Editing a nanobody against a HIT domain-containing protein

A loop isoleucine was the most distinctive residue of the site on this target, a HIT domain-containing protein. Side chains from both CDR1 and CDR2 of the starting nanobody gathered around it, while CDR3 paired with charged residues near the target's N-terminus. Every structure and binding effect described here was computed rather than measured.

Target sequence: MVDDCIFCKIIAGDIPSSKVYEDEEILAFLDISQVTPGHTLVVPKKHARNLLEMDETATAQLFARVSKVAKKVEAATQAKGMNIISNMEEVSGQTVFHTHIHIIPRYSDQDELAISFTEHEPNFDQLATLADKIQNS

Starting nanobody: QVQLVESGGGLVQPGGSLRLSCAASGSSSKLYLMGWYRQAPGEQRESVASMYYVGLAFYADSVKGRFTISRDNAKNTVALQMNSLKPEDTAVYYCHAVVQVRGRSIDYWGQGTQVTVSS

Predicted complex (target, then binder):
């Protein structure tokens, strides 16, 4: 537990939340912003800054519960789709430094969640070079 | 640096009402959560009611239906309307606020105001 982490405080019960699932390793509760109805956070109870700080076993446990909670959210909301998002570091939009997985139910392509990408022309030599660099890191 | 100042405590008969108010000063950031805790002599401090900036409120089971929390975000104030007061509500009531700055949360506490419910 980290004293200045708001998710650790929620896990400890020091700050209230709308809980939807809990076990020994994981807590899931509603995000107060409700980007879409049913927007849920799944967090490991053991503090970690984000996924880059977590070992493989903890990561596997987390994602098994993400799938379980996503099914519960779908059944309750009748969502037609979902986005699963985890922001790692400030540049990617992380504002609470405790690993959390967003489950954002989707109901239409006109939702208030917009995700866009800028595609580039392929460069196969650069792809091969980058793949090798990542493989050997 | 946030300072919290409570007011509205006092002595009241069972079945009576009191309204606590808390004003926050010195914050340049949103007060993510504001609320009230209480502590009776010899007991642990317990949450009474809390309200997120967006208006979502939570209550202890022992006060549901009798207490109402409200916030004025423009003035950075939180209030607790306490109705149908019981002797077991006697405690020091503390204002609580949480500020989130650059991924960290900081708790602030008021000095406390005494509420006494007795004949």
């Amino acid at each position: 537990m980290v004293d200045d982490c708001i998710f650790c405080k929620i896990i400890a019960g020091d700050i209230p939340s709308s809980k939807v699932y809990e076990d020994e390793e994981i807590l899931a509760f509603l995000d107060i912003s409700q980007v879409t109805p049913g927007h849920t956070l799944v967090v490991p109870k053991k503090h970690a800054r984000n996924l880059l700080e977590m070992d493989e076993t903890a990561t596997a446990q987390l994602f098994a519960r993400v799938s379980k909670v996503a099914k519960k959210v779908e059944a309750a909301t009748q969502a037609k789709g979902m986005n699963i998002i985890s922001n790692m570091e400030e540049v990617s939009g992380q504002t609470v430094f405790h690993t959390h997985i967003h489950i954002i139910p989707r109901y239409s392509d006109q939702d208030e969640l917009a995700i866009s990408f800028t595609e580039h022309e392929p460069n196969f030599d650069q792809l091969a070079t980058l793949a090798d660099k990542i493989q050997n890191s | 640096q946030v300072q919290l100042v409570e007011s509205g405590g006092g002595l009241v008969q069972p079945g009576g009402s009191l309204r606590l108010s808390c004003a926050a000063s010195g914050s340049s950031s949103k007060l993510y959560l504001m609320g009230w805790y209480r502590q009776a002599p010899g007991e642990q401090r317990e949450s009474v009611a809390s309200m997120y900036y967006v208006g979502l409120a939570f209550y202890a089971d022992s006060v549901k239906g009798r207490f109402t929390i409200s916030r004025d975000n423009a003035k950075n104030t939180v209030a607790l309307q306490m109705n149908s007061l019981k002797p077991e509500d006697t405690a020091v009531y503390y204002c609580h606020a949480v500020v989130q700055v650059r991924g960290r949360s900081i708790d602030y506490w008021g000095q406390g105001t005494q509420v006494t419910v007795s004949s």

Residues are numbered sequentially along each chain, without an antibody numbering scheme. Each mutant was built on the best design so far, the working design, and compared with it.

1. The Y52W mutant was predicted to engage the target less strongly than the starting design did. In CDR2, Tyr52 had hydrogen-bonded to the backbone of target Pro16 and rested against target Ile32. Tryptophan gave no reliable pose, so its extra bulk and missing hydroxyl were only possible causes. Tyr52 stayed.

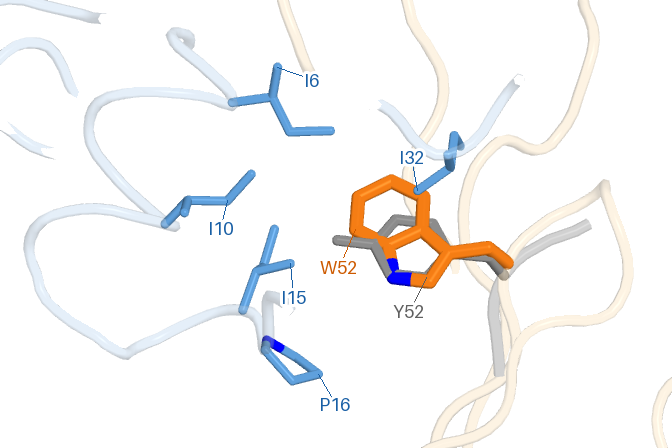
Y52W is shown with the old side chain in gray, the new one in orange, and target Ile6, Ile10, Ile15, Pro16 and Ile32 in blue. Dashes in these pictures mark polar contacts in a single prediction; the discussion ignores those that don't recur across predictions.

2. Bearing V98I, the binder was predicted to bind more strongly. Val98 in CDR3 had only grazed target Ile6 and Ile15, whereas isoleucine settled against both. Its extra carbon probably filled a small hydrophobic gap while preserving the branched shape. This mutant became the working design.

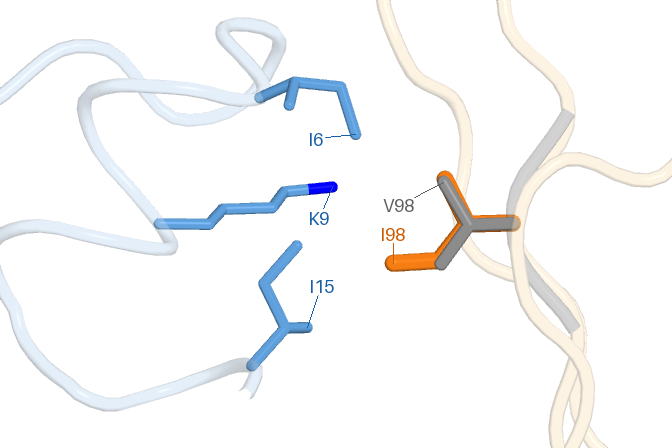
V98I is shown beside target Ile6, Lys9 and Ile15.

3. The form carrying Y32F and Y52N gripped the target far less tightly in the prediction. Tyr32 in CDR1 had lain against target Ile6 and Ile32, and binder Tyr52 against target Ile32. The edits removed the hydroxyl from the first and replaced the second with a short amide, perhaps too short to reach the backbone of target Pro16. No dependable pose emerged, and neither edit could be blamed alone. Both were dropped.

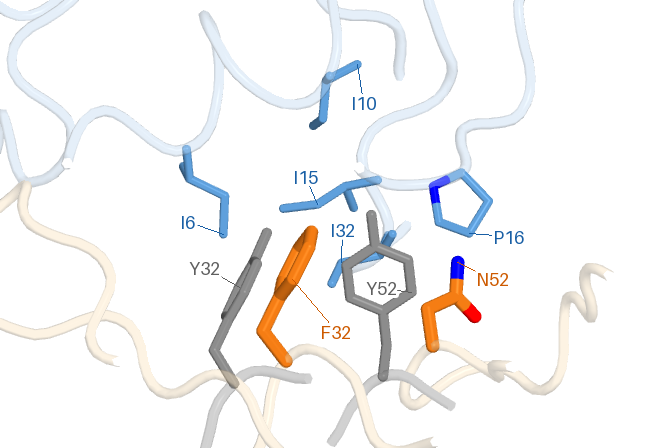
Y32F and Y52N are shown with target Ile6, Ile10, Ile15, Pro16 and Ile32.

4. In predicted binding, the I98Y mutant was badly impaired. Binder Ile98 had fitted against target Ile6 and Ile15, but the tyrosine version could not be placed with confidence. A space that suited isoleucine better than valine plausibly had no room for a large ring with a polar tip. Ile98 was retained.

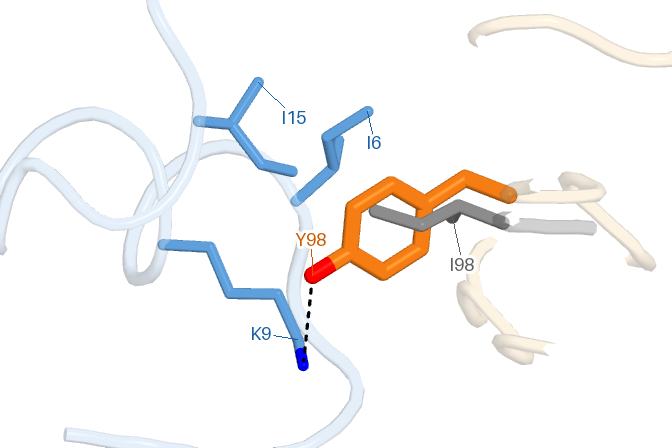
I98Y is shown with target Ile6, Lys9 and Ile15.

5. The L56Y mutant engaged the target less strongly than the working design did, as modelled. Leu56 in CDR2 had only brushed target Ser18 and Ile32. A rigid ring may have been hard to accommodate there, although the mutant's pose was too uncertain to show this. The edit was discarded.

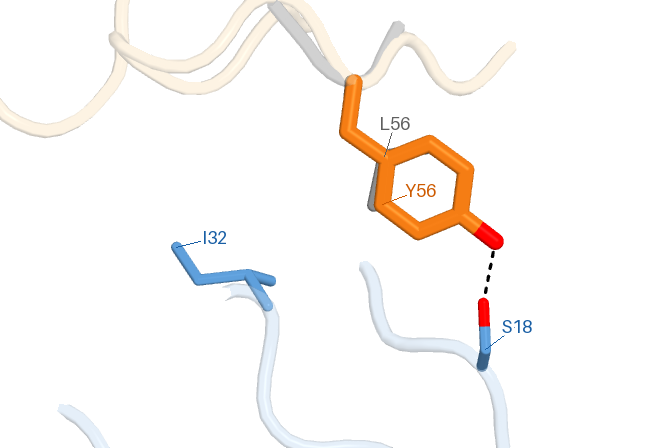
L56Y is shown near target Ser18 and Ile32.

6. With Y32D, the binder was predicted to bind much less strongly. The ring of binder Tyr32 had covered target Ile6 and Ile32, and no trustworthy pose was found with aspartate. A short, charged side chain is costly to bury, and it probably made a poor partner for those isoleucines. Tyr32 remained.

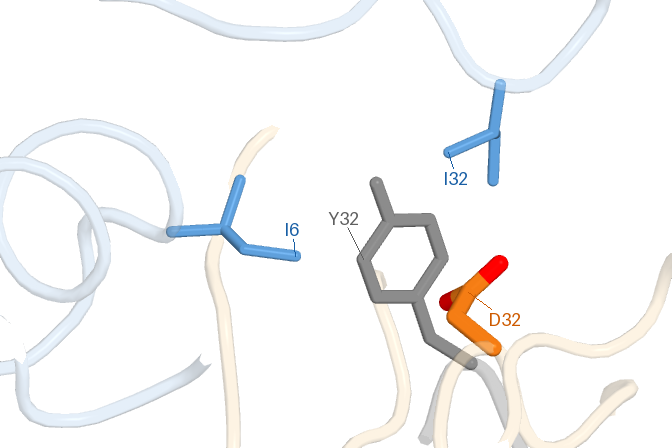
Y32D is shown alongside target Ile6 and Ile32.

7. The L56G form had a looser computed grip on the target. The light contacts of binder Leu56 with target Ser18 and Ile32 disappeared, and binder Tyr32 also lost touch with Ile32. Binder Tyr52 gained contact with target Ile15, and binder Gln100 with target Ile6, apparently without compensating. Some side chain at position 56 may have helped keep the surrounding interface in shape. The working design was unchanged.

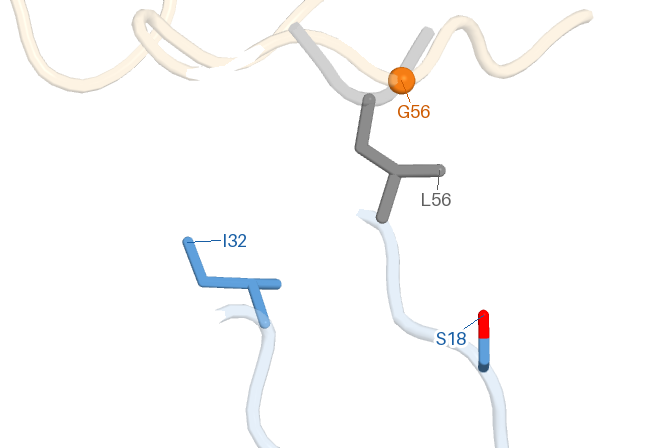
L56G is shown near target Ser18 and Ile32.

8. Binding-wise, the V54T mutant was predicted to be improved. Threonine at this CDR2 position leaned on target Ile32 as valine had, and neighbouring binder Tyr53 now met Ile32 too. Threonine has valine's branched shape with a hydroxyl in place of one methyl, which may have let the loop sit more favorably. V54T joined V98I in the working design.

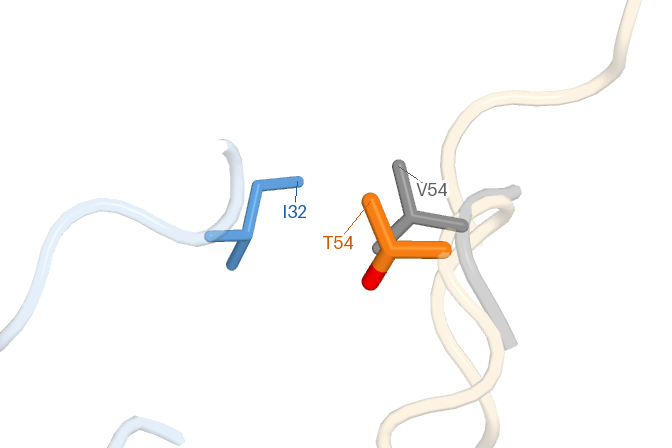
V54T is shown next to target Ile32.

9. The G103R mutant was computed to engage the target less strongly than the working design did. Gly103 in CDR3 had by this stage only skimmed target Asp4, Thr95, Val96 and Phe97. Arginine lay against target Glu90, Thr95 and Phe97, formed a salt bridge with Glu90 and hydrogen-bonded to the backbone of target Gln94. These richer contacts did not explain the loss; perhaps the loop needed glycine's backbone freedom. Gly103 stayed.

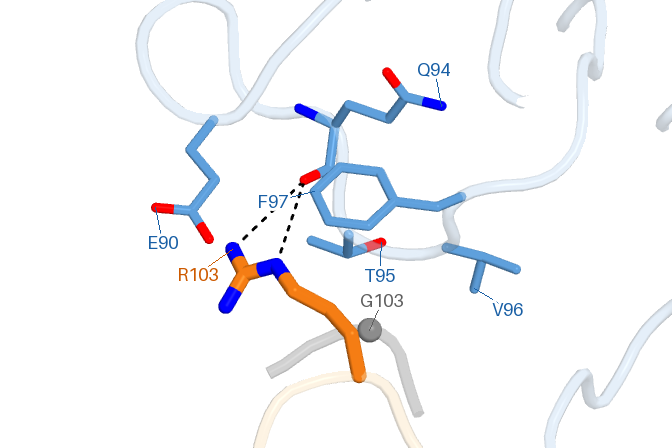
G103R is shown among target Glu90, Gln94, Thr95, Val96 and Phe97.

10. Bearing Q100L, the binder bound more strongly in the prediction. Gln100 in CDR3 had made only glancing contact with target Ile6, Thr95 and Val96, while leucine nestled against Ile6. A hydrocarbon side chain probably matched that isoleucine better than a polar amide did. Q100L was carried forward.

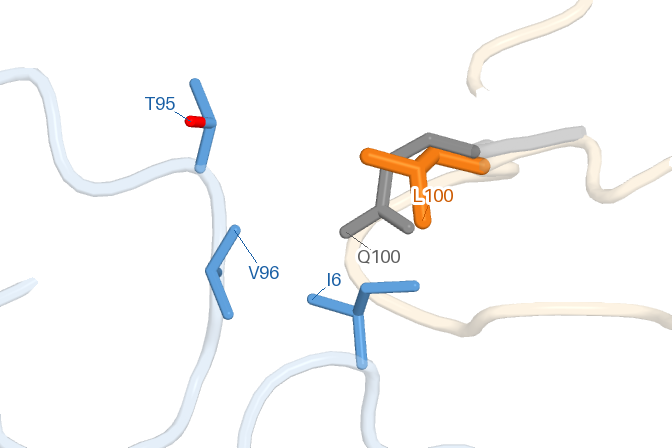
Q100L is shown with target Ile6, Thr95 and Val96.

11. The T54G form was predicted to grip far less tightly. Binder Thr54 had pressed against target Ile32, and glycine made no lasting contact with the target. Removing the side chain likely left part of Ile32 uncovered and may also have loosened CDR2. Thr54 was kept.

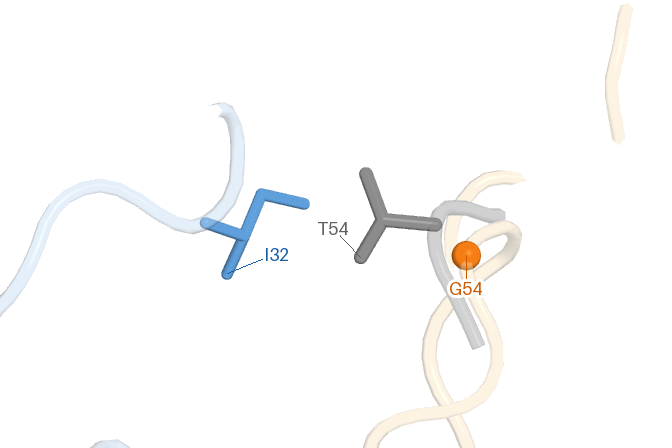
T54G is shown beside target Ile32.

12. In modelled binding, the mutant combining L31P and L56V was improved. Binder Val56 sat against target Ile32, which leucine had scarcely reached, although binder Leu100 lost its contact with target Ile6. Position 31 in CDR1 made no consistent target contact as either leucine or proline. Valine may have fitted better, or proline may have stiffened its loop, but neither was tried alone. Both entered the working design.

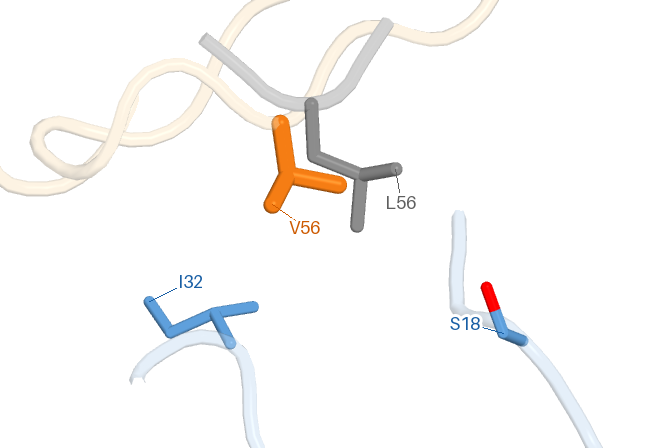
L56V is shown with target Ser18 and Ile32.

13. The F58Y mutant was predicted to engage the target about as strongly as the working design did. In CDR2, tyrosine preserved the contacts of Phe58 with target Pro16 and Ser17 and added hydrogen bonds to the backbone and side chain of target Ser18. Those bonds may only have repaid the cost of taking the polar groups out of water. Phe58 stayed.

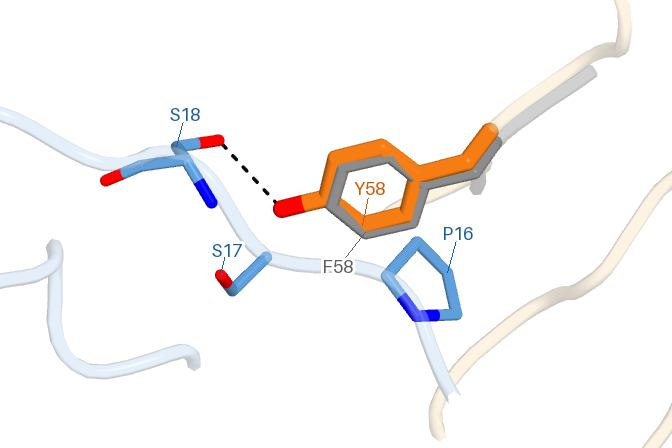
F58Y is shown alongside target Pro16, Ser17 and Ser18.

14. With T54S and G103R together, the binder was predicted to bind much less strongly. By now binder Thr54 both touched target Ile32 and hydrogen-bonded to its backbone. Serine hardly reached Ile32, and binder Tyr53 and Val56 lost contact with it as well. Binder Arg103 met target Phe97 but sat near the like charge of target Arg49, while framework Tyr37 gained a hydrogen bond to the backbone of target Asp14. Lost packing and charge repulsion could both have contributed, and G103R had already fared poorly alone. Neither edit was kept.

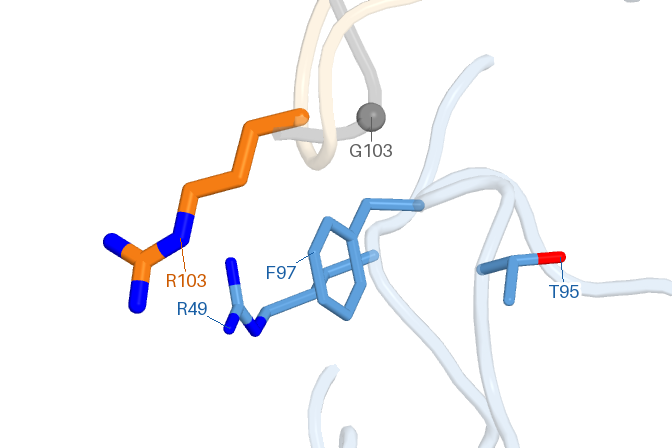
G103R is shown with target Arg49, Thr95 and Phe97.

15. The T54R form gripped the target less tightly, as computed. Binder Arg54 still lay against target Ile32 but lacked threonine's hydrogen bond to that residue's backbone. Its long, flexible side chain probably substituted only partly for a compact, branched one. Thr54 remained.

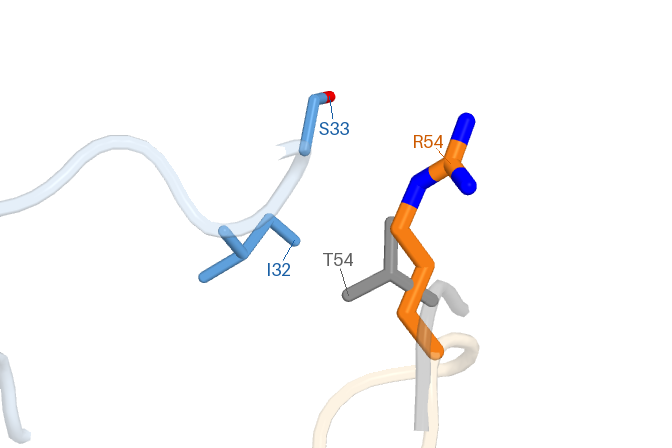
T54R is shown near target Ile32 and Ser33.

The best design overall was mutant 12, which carried L31P, V54T, L56V, V98I and Q100L. It was predicted to bind far better than the starting nanobody, and its interface was modelled with confidence.

Final nanobody: QVQLVESGGGLVQPGGSLRLSCAASGSSSKPYLMGWYRQAPGEQRESVASMYYTGVAFYADSVKGRFTISRDNAKNTVALQMNSLKPEDTAVYYCHAIVLVRGRSIDYWGQGTQVTVSS

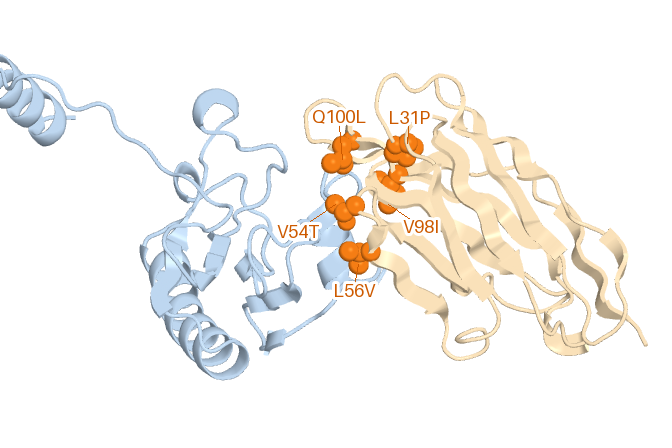
The whole final complex is shown with the target in pale blue, the binder in pale orange and the side chains that differ from the start as orange spheres.

Taken together, the predictions favored close, mostly hydrophobic coverage of target Ile6, Ile15 and Ile32. On the binder, Tyr32 spanned target Ile6 and Ile32, and Tyr52, Tyr53, Thr54 and Val56 also surrounded Ile32. Tyrosine was the best residue tried at positions 32 and 52, and the small, branched threonine was best at 54. Position 56 seemed to suit a modest aliphatic side chain, though valine was only seen together with Pro31. At position 58, either phenylalanine or tyrosine served against target Pro16 and Ser17.

In CDR3, the predictions favored isoleucine at 98, which contacted target Ile6 and shared target Ile15 with binder Leu33. They also favored leucine at 100, although its direct contact did not persist. Binder Arg104 and Asp107 formed salt bridges with target Asp4 and Lys9, respectively, and binder Ser105 hydrogen-bonded to both, but these positions were never varied.

The changes to avoid in the binder, as far as the predictions went, were larger aromatic side chains at 52, 56 and 98, glycine at 54 and 56, aspartate at 32, and arginine at 54 and 103. Small adjustments of fit around the target's isoleucines were favored over added bulk or extra polar contacts elsewhere.